User: The target is a toxin from Enterobacterales: MYKLSELADEDIYNIASYTIRHFGVTQAKLYHENLAKVFELLAKNPELGAECNWICSDIRRFQYKKHGIYYITLSNDILISRVLHQSIDIDVQDFPEHE

The starting design is an antibody Fv: VH: QVQLVQSGAEVKKPGASVKVSCKASGYTFTSYGMNWVRQAPGQGLEWMGWINPASGNTDYAQKVQGRVTMTADTSTSTAYMDLRSLRSDDTAVYYCAREQYSRDGKLTMVWGQGTTVTVSS VL: DIVMTQTPLSLSVTPGQPASISCKSSQSYFYVYEKNNLYWYLQKPGQPPQLLIYEVSNRASGVPDRFSGSGSGTDFTLKISRVEAEDVGIYYCMQKFFTRLTFGQGTKVEIK

Computed backbone of the complex, before any changes:
């Protein structure tokens, strides 16, 4: 299964708000339904994301449309740390981890 | 050892303001959101709001919208909650709190020790 | 805003007997990401709240297995299979929607 960090929750909320404003509710719903399926796929197949250890220990990245999904592997789950637009400078971003 | 250490008790008059601090240690401050929750004497828990310390983005409970400002100082790893136009029903213990995931995926919360704010004439 | 309603608000239990607390949400949030964002807390006298159950049914670290959570949609339940003296306190359900938290009113559990 997958878990969402609080910062990932905010990222996803902001994407929904943007998508509704610019493309309408139908497109927002479709995008987020598909994004949730991608989270489930990554939880089932954690190796699909590329290793990004230069960001944080054990972090992986999977591209979905214009967003990078950043996550770490837990014992039986993944933690989605961030969902960031591909144009964002990731060197200045913060990434929640397990503790 | 994640720790949240809050400022000391305050006594205020109606109409005044209070600013409660919450100093974080043992983790990367800007990587996690911070919640504020209060509890009036003999009453239940009431969520007041949340802040992203990195961006300063906030989400406030409707009951306190317009009277509360939450901020964060990343240089000191300290979150602040400023509540204005105090009323007697703002008398409460105020907590900062942050969620914490273990490697096993178990979710816990780390709570500050609480700050008692008393609003009285 | 969501309203979380707990039943009963007060519960007096003979030691060793079971207890059950209900929590009902005013709205069913179909939310593709956070379908299971229901939490249970215990606040013992003079202490800050402690997380008991996260995501409907998962026990937090150090929580005895006599505590169990269940439910879906708008209806959720916390069960204590055998109440002990240390279980006295106020139990809260809490629902999370994105970064927003909503607490129930609390259920005070006492020993007869």
């Amino acid at each position: 299964m997958y878990k969402l960090s609080e910062l990932a929750d905010e990222d996803i909320y902001n994407i929904a708000s943007y998508t509704i404003r610019h493309f309408g509710v139908t497109q927002a719903k479709l995008y987020h339904e598909n994004l949730a399926k991608v989270f489930e796929l990554l939880a089932k197949n954690p190796e699909l994301g590329a290793e990004c250890n230069w960001i944080c220990s054990d972090i992986r990245r999977f591209q979905y449309k214009k967003h990078g999904i950043y996550y770490i592997t837990l014992s039986n789950d993944i933690l989605i740390s961030r969902v960031l637009h591909q144009s964002i400078d990731i060197d200045v971003q913060d990434f929640p981890e397990h503790e | 050892q994640v720790q949240l250490v809050q400022s000391g008790a305050e006594v205020k008059k109606p109409g005044a303001s209070v600013k409660v601090s919450c100093k974080a240690s043992g983790y990367t401050f800007t990587s996690y959101g911070m919640n504020w929750v209060r509890q009036a004497p003999g009453q239940g828990l009431e969520w007041m709001g949340w802040i992203n310390p990195a961006s300063g983005n906030t989400d406030y409970a409707q009951k306190v919208q317009g009277r509360v400002t939450m901020t964060a100082d990343t240089s000191t790893s300290t979150a602040y909650m400023d509540l204005r136009s105090l009323r007697s029903d703002d008398t409460a213990v105020y907590y900062c709190a942050r969620e914490q995931y273990s490697r096993d995926g178990k979710l816990t919360m780390v709570w500050g020790q609480g700050t008692t704010v008393t609003v009285s004439s | 805003d969501i309203v979380m309603t707990q039943t009963p608000l007060s519960l007096s239990v003979t030691p060793g007997q079971p207890a059950s607390i209900s929590c009902k949400s005013s709205q069913s949030y179909f939310y593709v990401y956070e379908k299971n964002n229901l939490y249970w807390y215990l606040q013992k006298p003079g202490q800050p709240p402690q997380l008991l159950i996260y995501e409907v049914s998962n026990r937090a670290s150090g929580v005895p297995d006599r505590f169990s959570g269940s439910g879906s949609g708008t209806d959720f339940t916390l069960k204590i299979s055998r109440v002990e003296a240390e279980d006295v306190g106020i139990y809260y359900c809490m629902q999370k929607f994105f970064t927003r938290l909503t607490f129930g009113q609390g259920t005070k559990v006492e020993i007869k």

How does it sit?

Reply: All structures and binding effects here come from computation, not experiment. Numbering runs sequentially along each chain.

Heavy-chain W50 and N52 hydrogen-bond to target E6 and E10 on an acidic helix. In CDR-H3, heavy-chain Y101 lies against target strand residues K3 and L79, while heavy-chain R103 reaches the target's loops. Light-chain Y33, in CDR-L1, occupies a largely hydrophobic patch.

User: What happens with heavy-chain Y101→W and light-chain K96→M?

Reply: The design is predicted to bind far worse, and cannot be placed reliably. Tryptophan may be too bulky against target K3 and L79, and methionine cannot keep lysine's salt bridge to target D9. Either could be responsible.

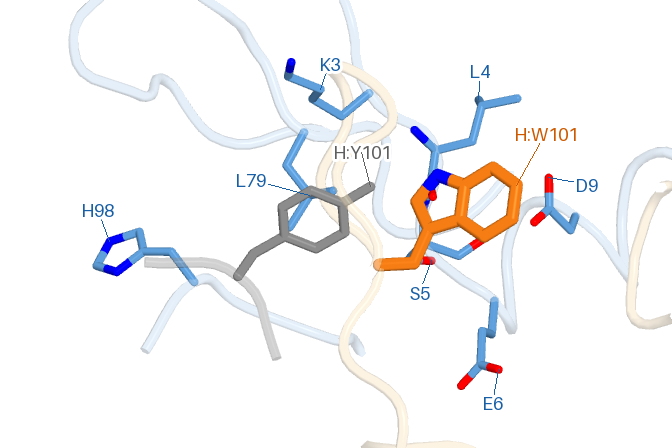
Heavy-chain Y101→W is overlaid on the earlier pose, old side chain gray and new orange, with target residues including K3 and L79 in blue. In every panel, a dashed line is a polar contact in that particular model; a bond that most other predictions lack is treated as absent in the text.

User: And heavy-chain S31→D with R103→G?

Reply: The predicted effect is negative, with the pose uncertain. Glycine removes the side chain that paired with target D58 and rested against H98. Aspartate brings negative charge where serine grazed target D94, so repulsion may contribute.

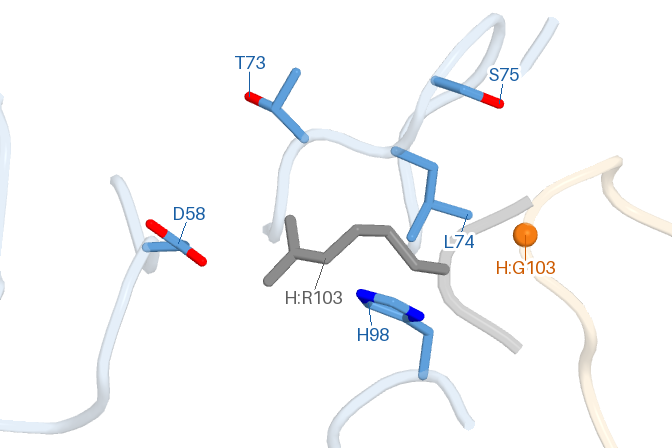
Heavy-chain R103→G is shown with target D58, S75 and H98.

User: What about light-chain F98→L?

Reply: Predicted binding is essentially unchanged, so the start remains the template. In CDR-L3, leucine keeps phenylalanine's contacts with target D9 and Y13 but loses I12, suggesting the ring is dispensable.

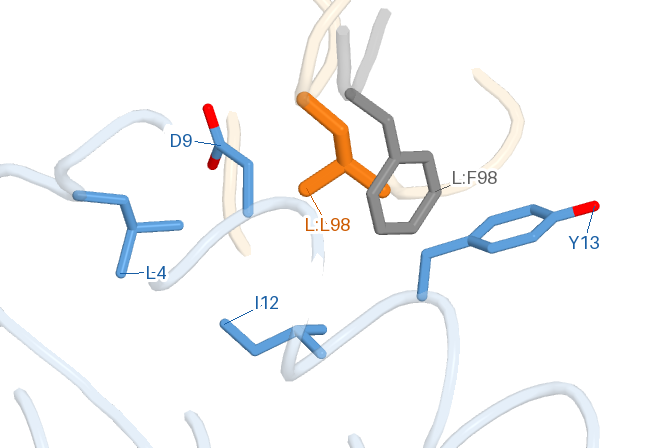
Light-chain F98→L is shown with target D9, I12 and Y13.

User: How about heavy-chain Q100→S with light-chain Y33→F?

Reply: This design is predicted to bind far better and becomes the template. Serine touches target E99, as glutamine did. Phenylalanine gives up tyrosine's hydrogen bonds to target H32 but stays among I12, H32, L35, A36 and F39. Burying a hydroxyl in that greasy patch may cost more than its bonds repay, though neither mutation is isolated. Elsewhere, the salt bridges to target D58 and D9 disappear.

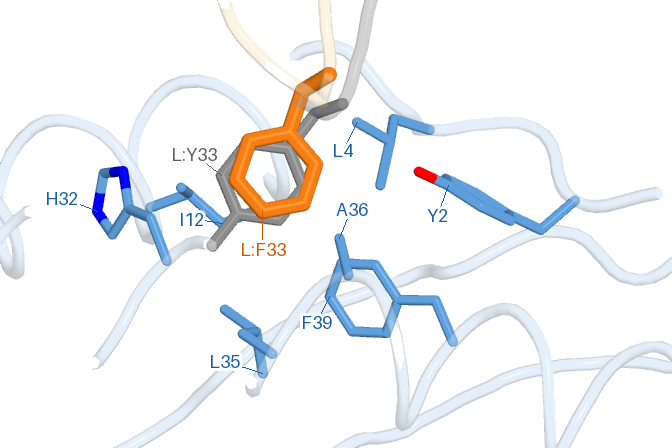
Light-chain Y33→F is shown among target I12, H32, L35 and F39.

User: What do heavy-chain R103→L and light-chain F98→Y do?

Reply: They are predicted to impair binding severely. Leucine still touches target H98 but loses arginine's hydrogen bonds to S75, H98 and E99. Tyrosine keeps target I12 and Y13 but leaves D9. The pose also shifts, and heavy-chain W50 loses target E6, so the disruption extends beyond the mutated sites.

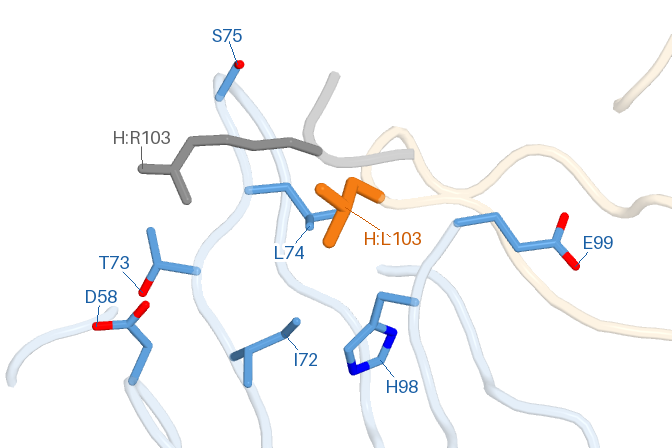
Heavy-chain R103→L is shown with target S75, H98 and E99.

User: And light-chain K96→H alone?

Reply: It underperforms heavily in silico, with no dependable pose. In this template, the lysine forms a salt bridge with target E6. Histidine, shorter and mostly neutral, probably cannot replace it beside the acidic helix.

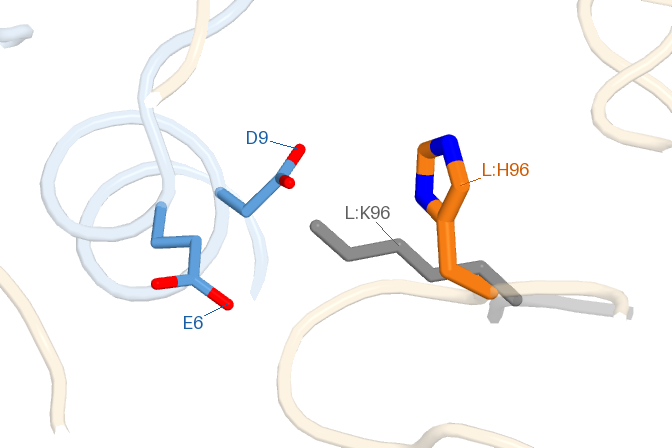
Light-chain K96→H is overlaid on the earlier pose near target E6 and D9.

User: What about heavy-chain Y27→Q with G105→L?

Reply: The predicted effect is strongly negative, and the placement is unresolved. Tyrosine only brushed target E99, and glycine skirted target K3, L74 and D77, so those contacts explain little. Leucine might crowd the interface, or either mutation might reshape its loop.

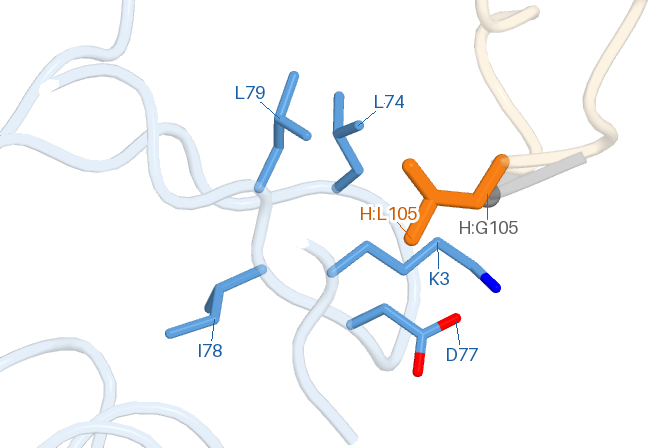
Heavy-chain G105→L is shown with target K3, L74 and D77.

User: How does heavy-chain S100→R fare?

Reply: It is predicted to bind far worse. Serine sat against target E99, whereas arginine hardly reaches it despite their opposite charges. The long side chain may fit this part of CDR-H3 poorly.

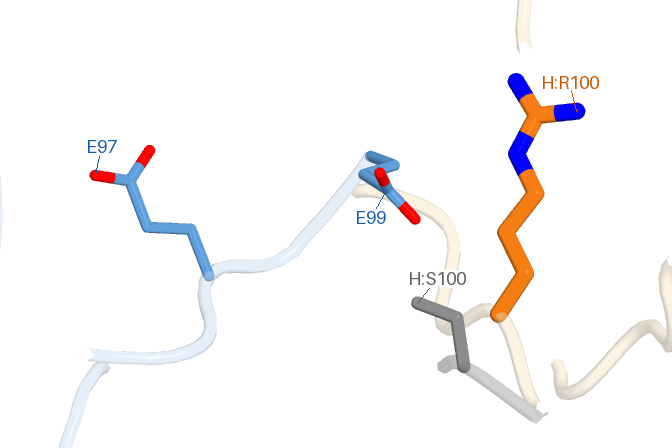
Heavy-chain S100→R is shown with target E97 and E99.

User: And heavy-chain A54→G with K106→R?

Reply: The pair outperforms the template in silico, and both are carried forward. Heavy-chain position 54 only skims target D94 before and after, and position 106 has no stable target contact either way. Heavy-chain N52 gains contact with target L7, but the cause of the improvement is unclear.

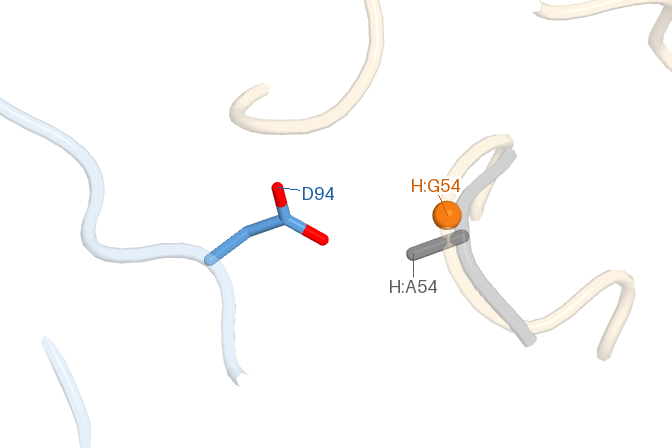
Heavy-chain A54→G is shown with target D94.

User: What about heavy-chain S100→K with Y101→F?

Reply: This design is predicted to bind worse. Lysine gains a salt bridge to target E99, and phenylalanine retains target K3 and L79. However, target E99 loses its salt bridge with heavy-chain R98 and its backbone hydrogen bonds with heavy-chain positions 101 and 103. The new charge pair apparently cannot compensate for that network.

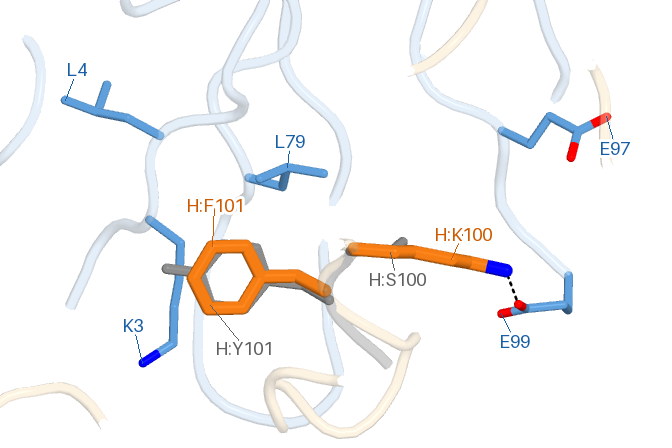
Heavy-chain S100→K and Y101→F are shown with target K3, L79 and E99.

User: What does light-chain F98→R do?

Reply: It is predicted to improve binding and joins the template. Arginine loses target I12 but still lies along D9 and Y13, adding a salt bridge to D9. A long side chain with a charged tip plausibly suits this mixed aromatic and acidic surface, even though light-chain K96 loses its bridge to target E6.

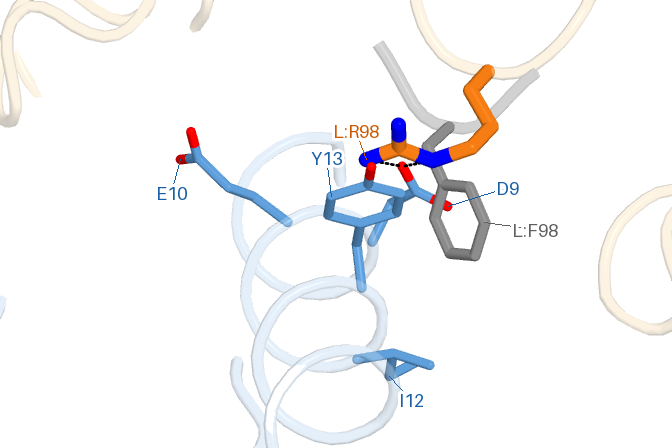
Light-chain F98→R is shown with target D9, I12 and Y13.

User: And light-chain E34→Q with R98→F?

Reply: The predicted effect is negative. Phenylalanine touches target D9 and Y13 without the salt bridge, while light-chain K96 regains target E6. Neither residue at light-chain position 34 makes a lasting target contact, so losing arginine is the likelier cause, consistent with the previous design.

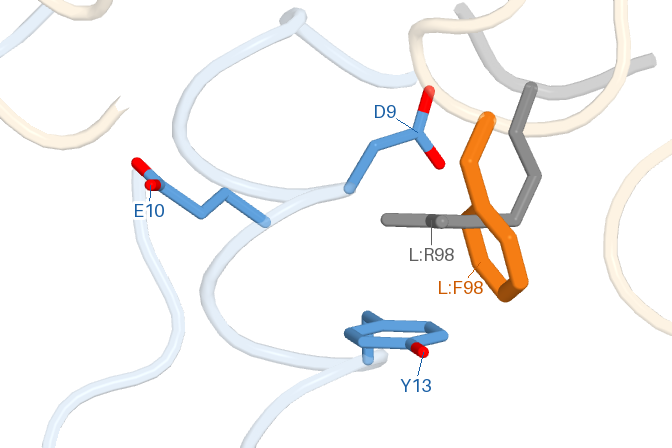
Light-chain R98→F is shown with target D9, E10 and Y13.

User: How about heavy-chain Y101→E with D104→S?

Reply: In silico, it underperforms by a wide margin and has no trustworthy pose. Glutamate removes the ring covering target K3 and L79 and adds negative charge near an acidic surface. That may matter more than losing the aspartate, which only grazed target S75 and D77.

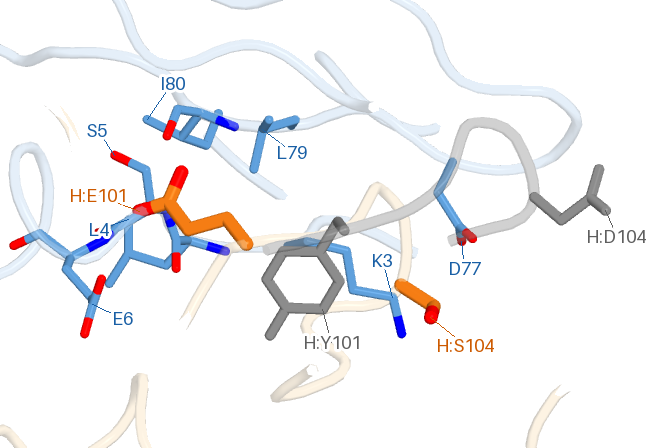
Heavy-chain Y101→E and D104→S are overlaid on the earlier pose near target K3, D77 and L79.

User: What happens with heavy-chain S55→K and light-chain F33→Y?

Reply: The design is predicted to bind far worse, with its placement uncertain. Tyrosine returns a hydroxyl to the hydrophobic patch around target L35 and F39, which fits a preference for phenylalanine. But lysine also adds bulk where serine brushed target E10, and could share the blame.

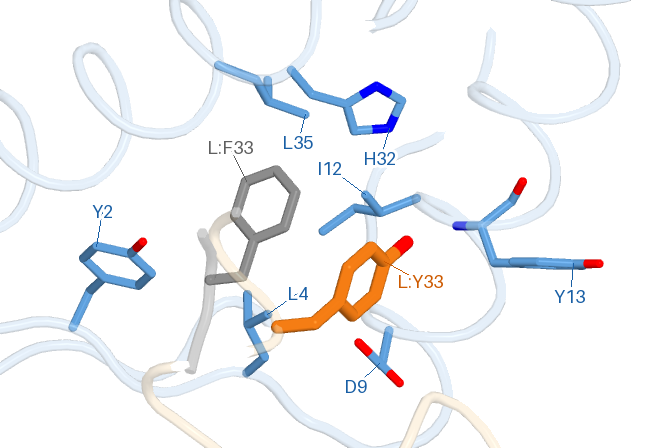
Light-chain F33→Y is shown with target L4, I12, H32 and L35.

User: And heavy-chain G33→N with N52→H?

Reply: These are predicted to impair binding greatly, and no reliable pose emerges. Glycine's backbone hydrogen-bonded to target E6, and the original asparagine to target E10. Larger residues may prevent that close approach to the helix.

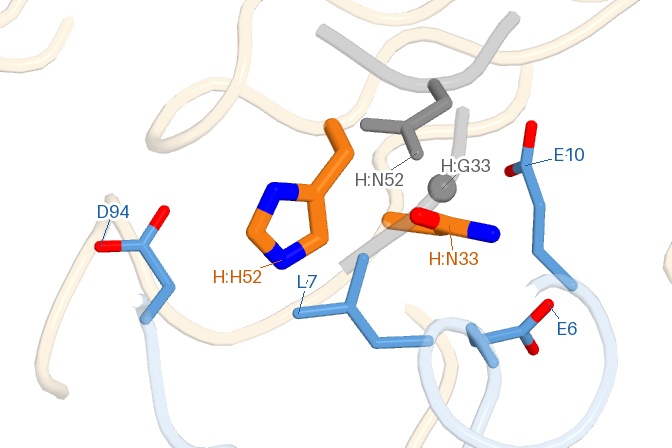
Heavy-chain G33→N and N52→H are shown with target E6, L7 and E10.

User: What about heavy-chain R103→E?

Reply: The predicted effect is strongly negative. Arginine's hydrogen bonds to target S75, H98 and E99 vanish, and glutamate instead makes a backbone hydrogen bond to target Q86. The target's acidic tail plausibly repels the reversed charge.

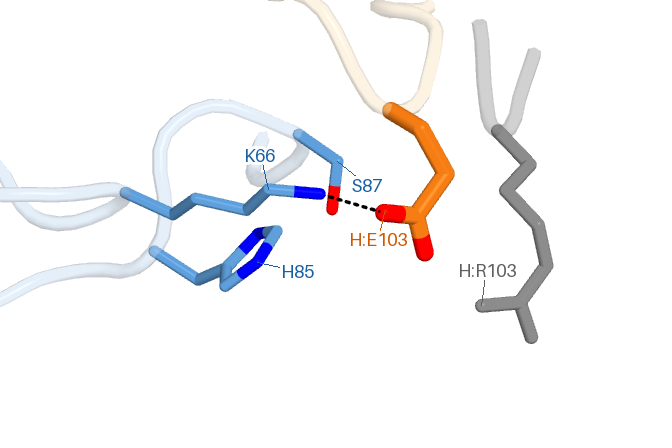
Heavy-chain R103→E is shown near target K66, H85 and S87, with the old binder overlaid on the new pose.

User: Which design ranks highest, and what does this target want?

Reply: The best carries heavy-chain A54→G, Q100→S and K106→R with light-chain Y33→F and F98→R, and is predicted to bind far better than the start: VH: QVQLVQSGAEVKKPGASVKVSCKASGYTFTSYGMNWVRQAPGQGLEWMGWINPGSGNTDYAQKVQGRVTMTADTSTSTAYMDLRSLRSDDTAVYYCARESYSRDGRLTMVWGQGTTVTVSS VL: DIVMTQTPLSLSVTPGQPASISCKSSQSYFYVFEKNNLYWYLQKPGQPPQLLIYEVSNRASGVPDRFSGSGSGTDFTLKISRVEAEDVGIYYCMQKFRTRLTFGQGTKVEIK

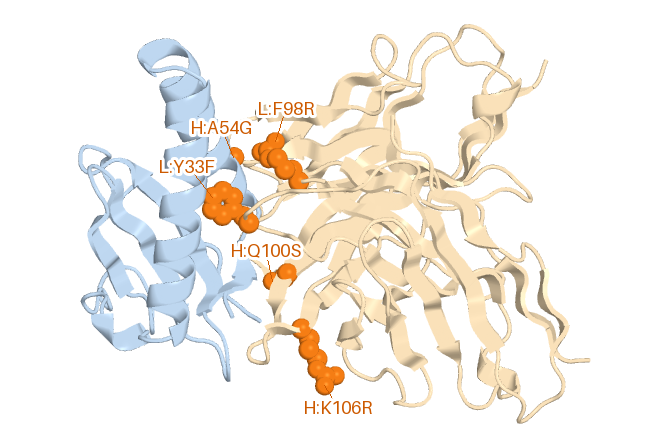
The final complex shows the target in pale blue and the binder in pale orange, with side chains that differ from the start as orange spheres.

Along the acidic helix, the predictions favor hydrogen bonds from heavy-chain G33, W50, N52 and N57 to target E6 and E10, plus light-chain R98 against target D9 and Y13. They also prefer lysine to histidine at light-chain position 96. The hydrophobic patch appears to suit light-chain F33, although that evidence comes from paired mutations.

In the heavy chain's CDR-H3, they favor small S100, aromatic Y101 over target K3 and L79, R98 paired with target E99, and R103 bonded to target S75, H98 and E99.

They argue against acidic residues at heavy-chain positions 101 and 103, long basic ones at 100, and possibly extra bulk at 33, 52, 55 and 105. Positive charge seems to help on this acidic target only where it fits without disturbing the surrounding hydrogen bonds.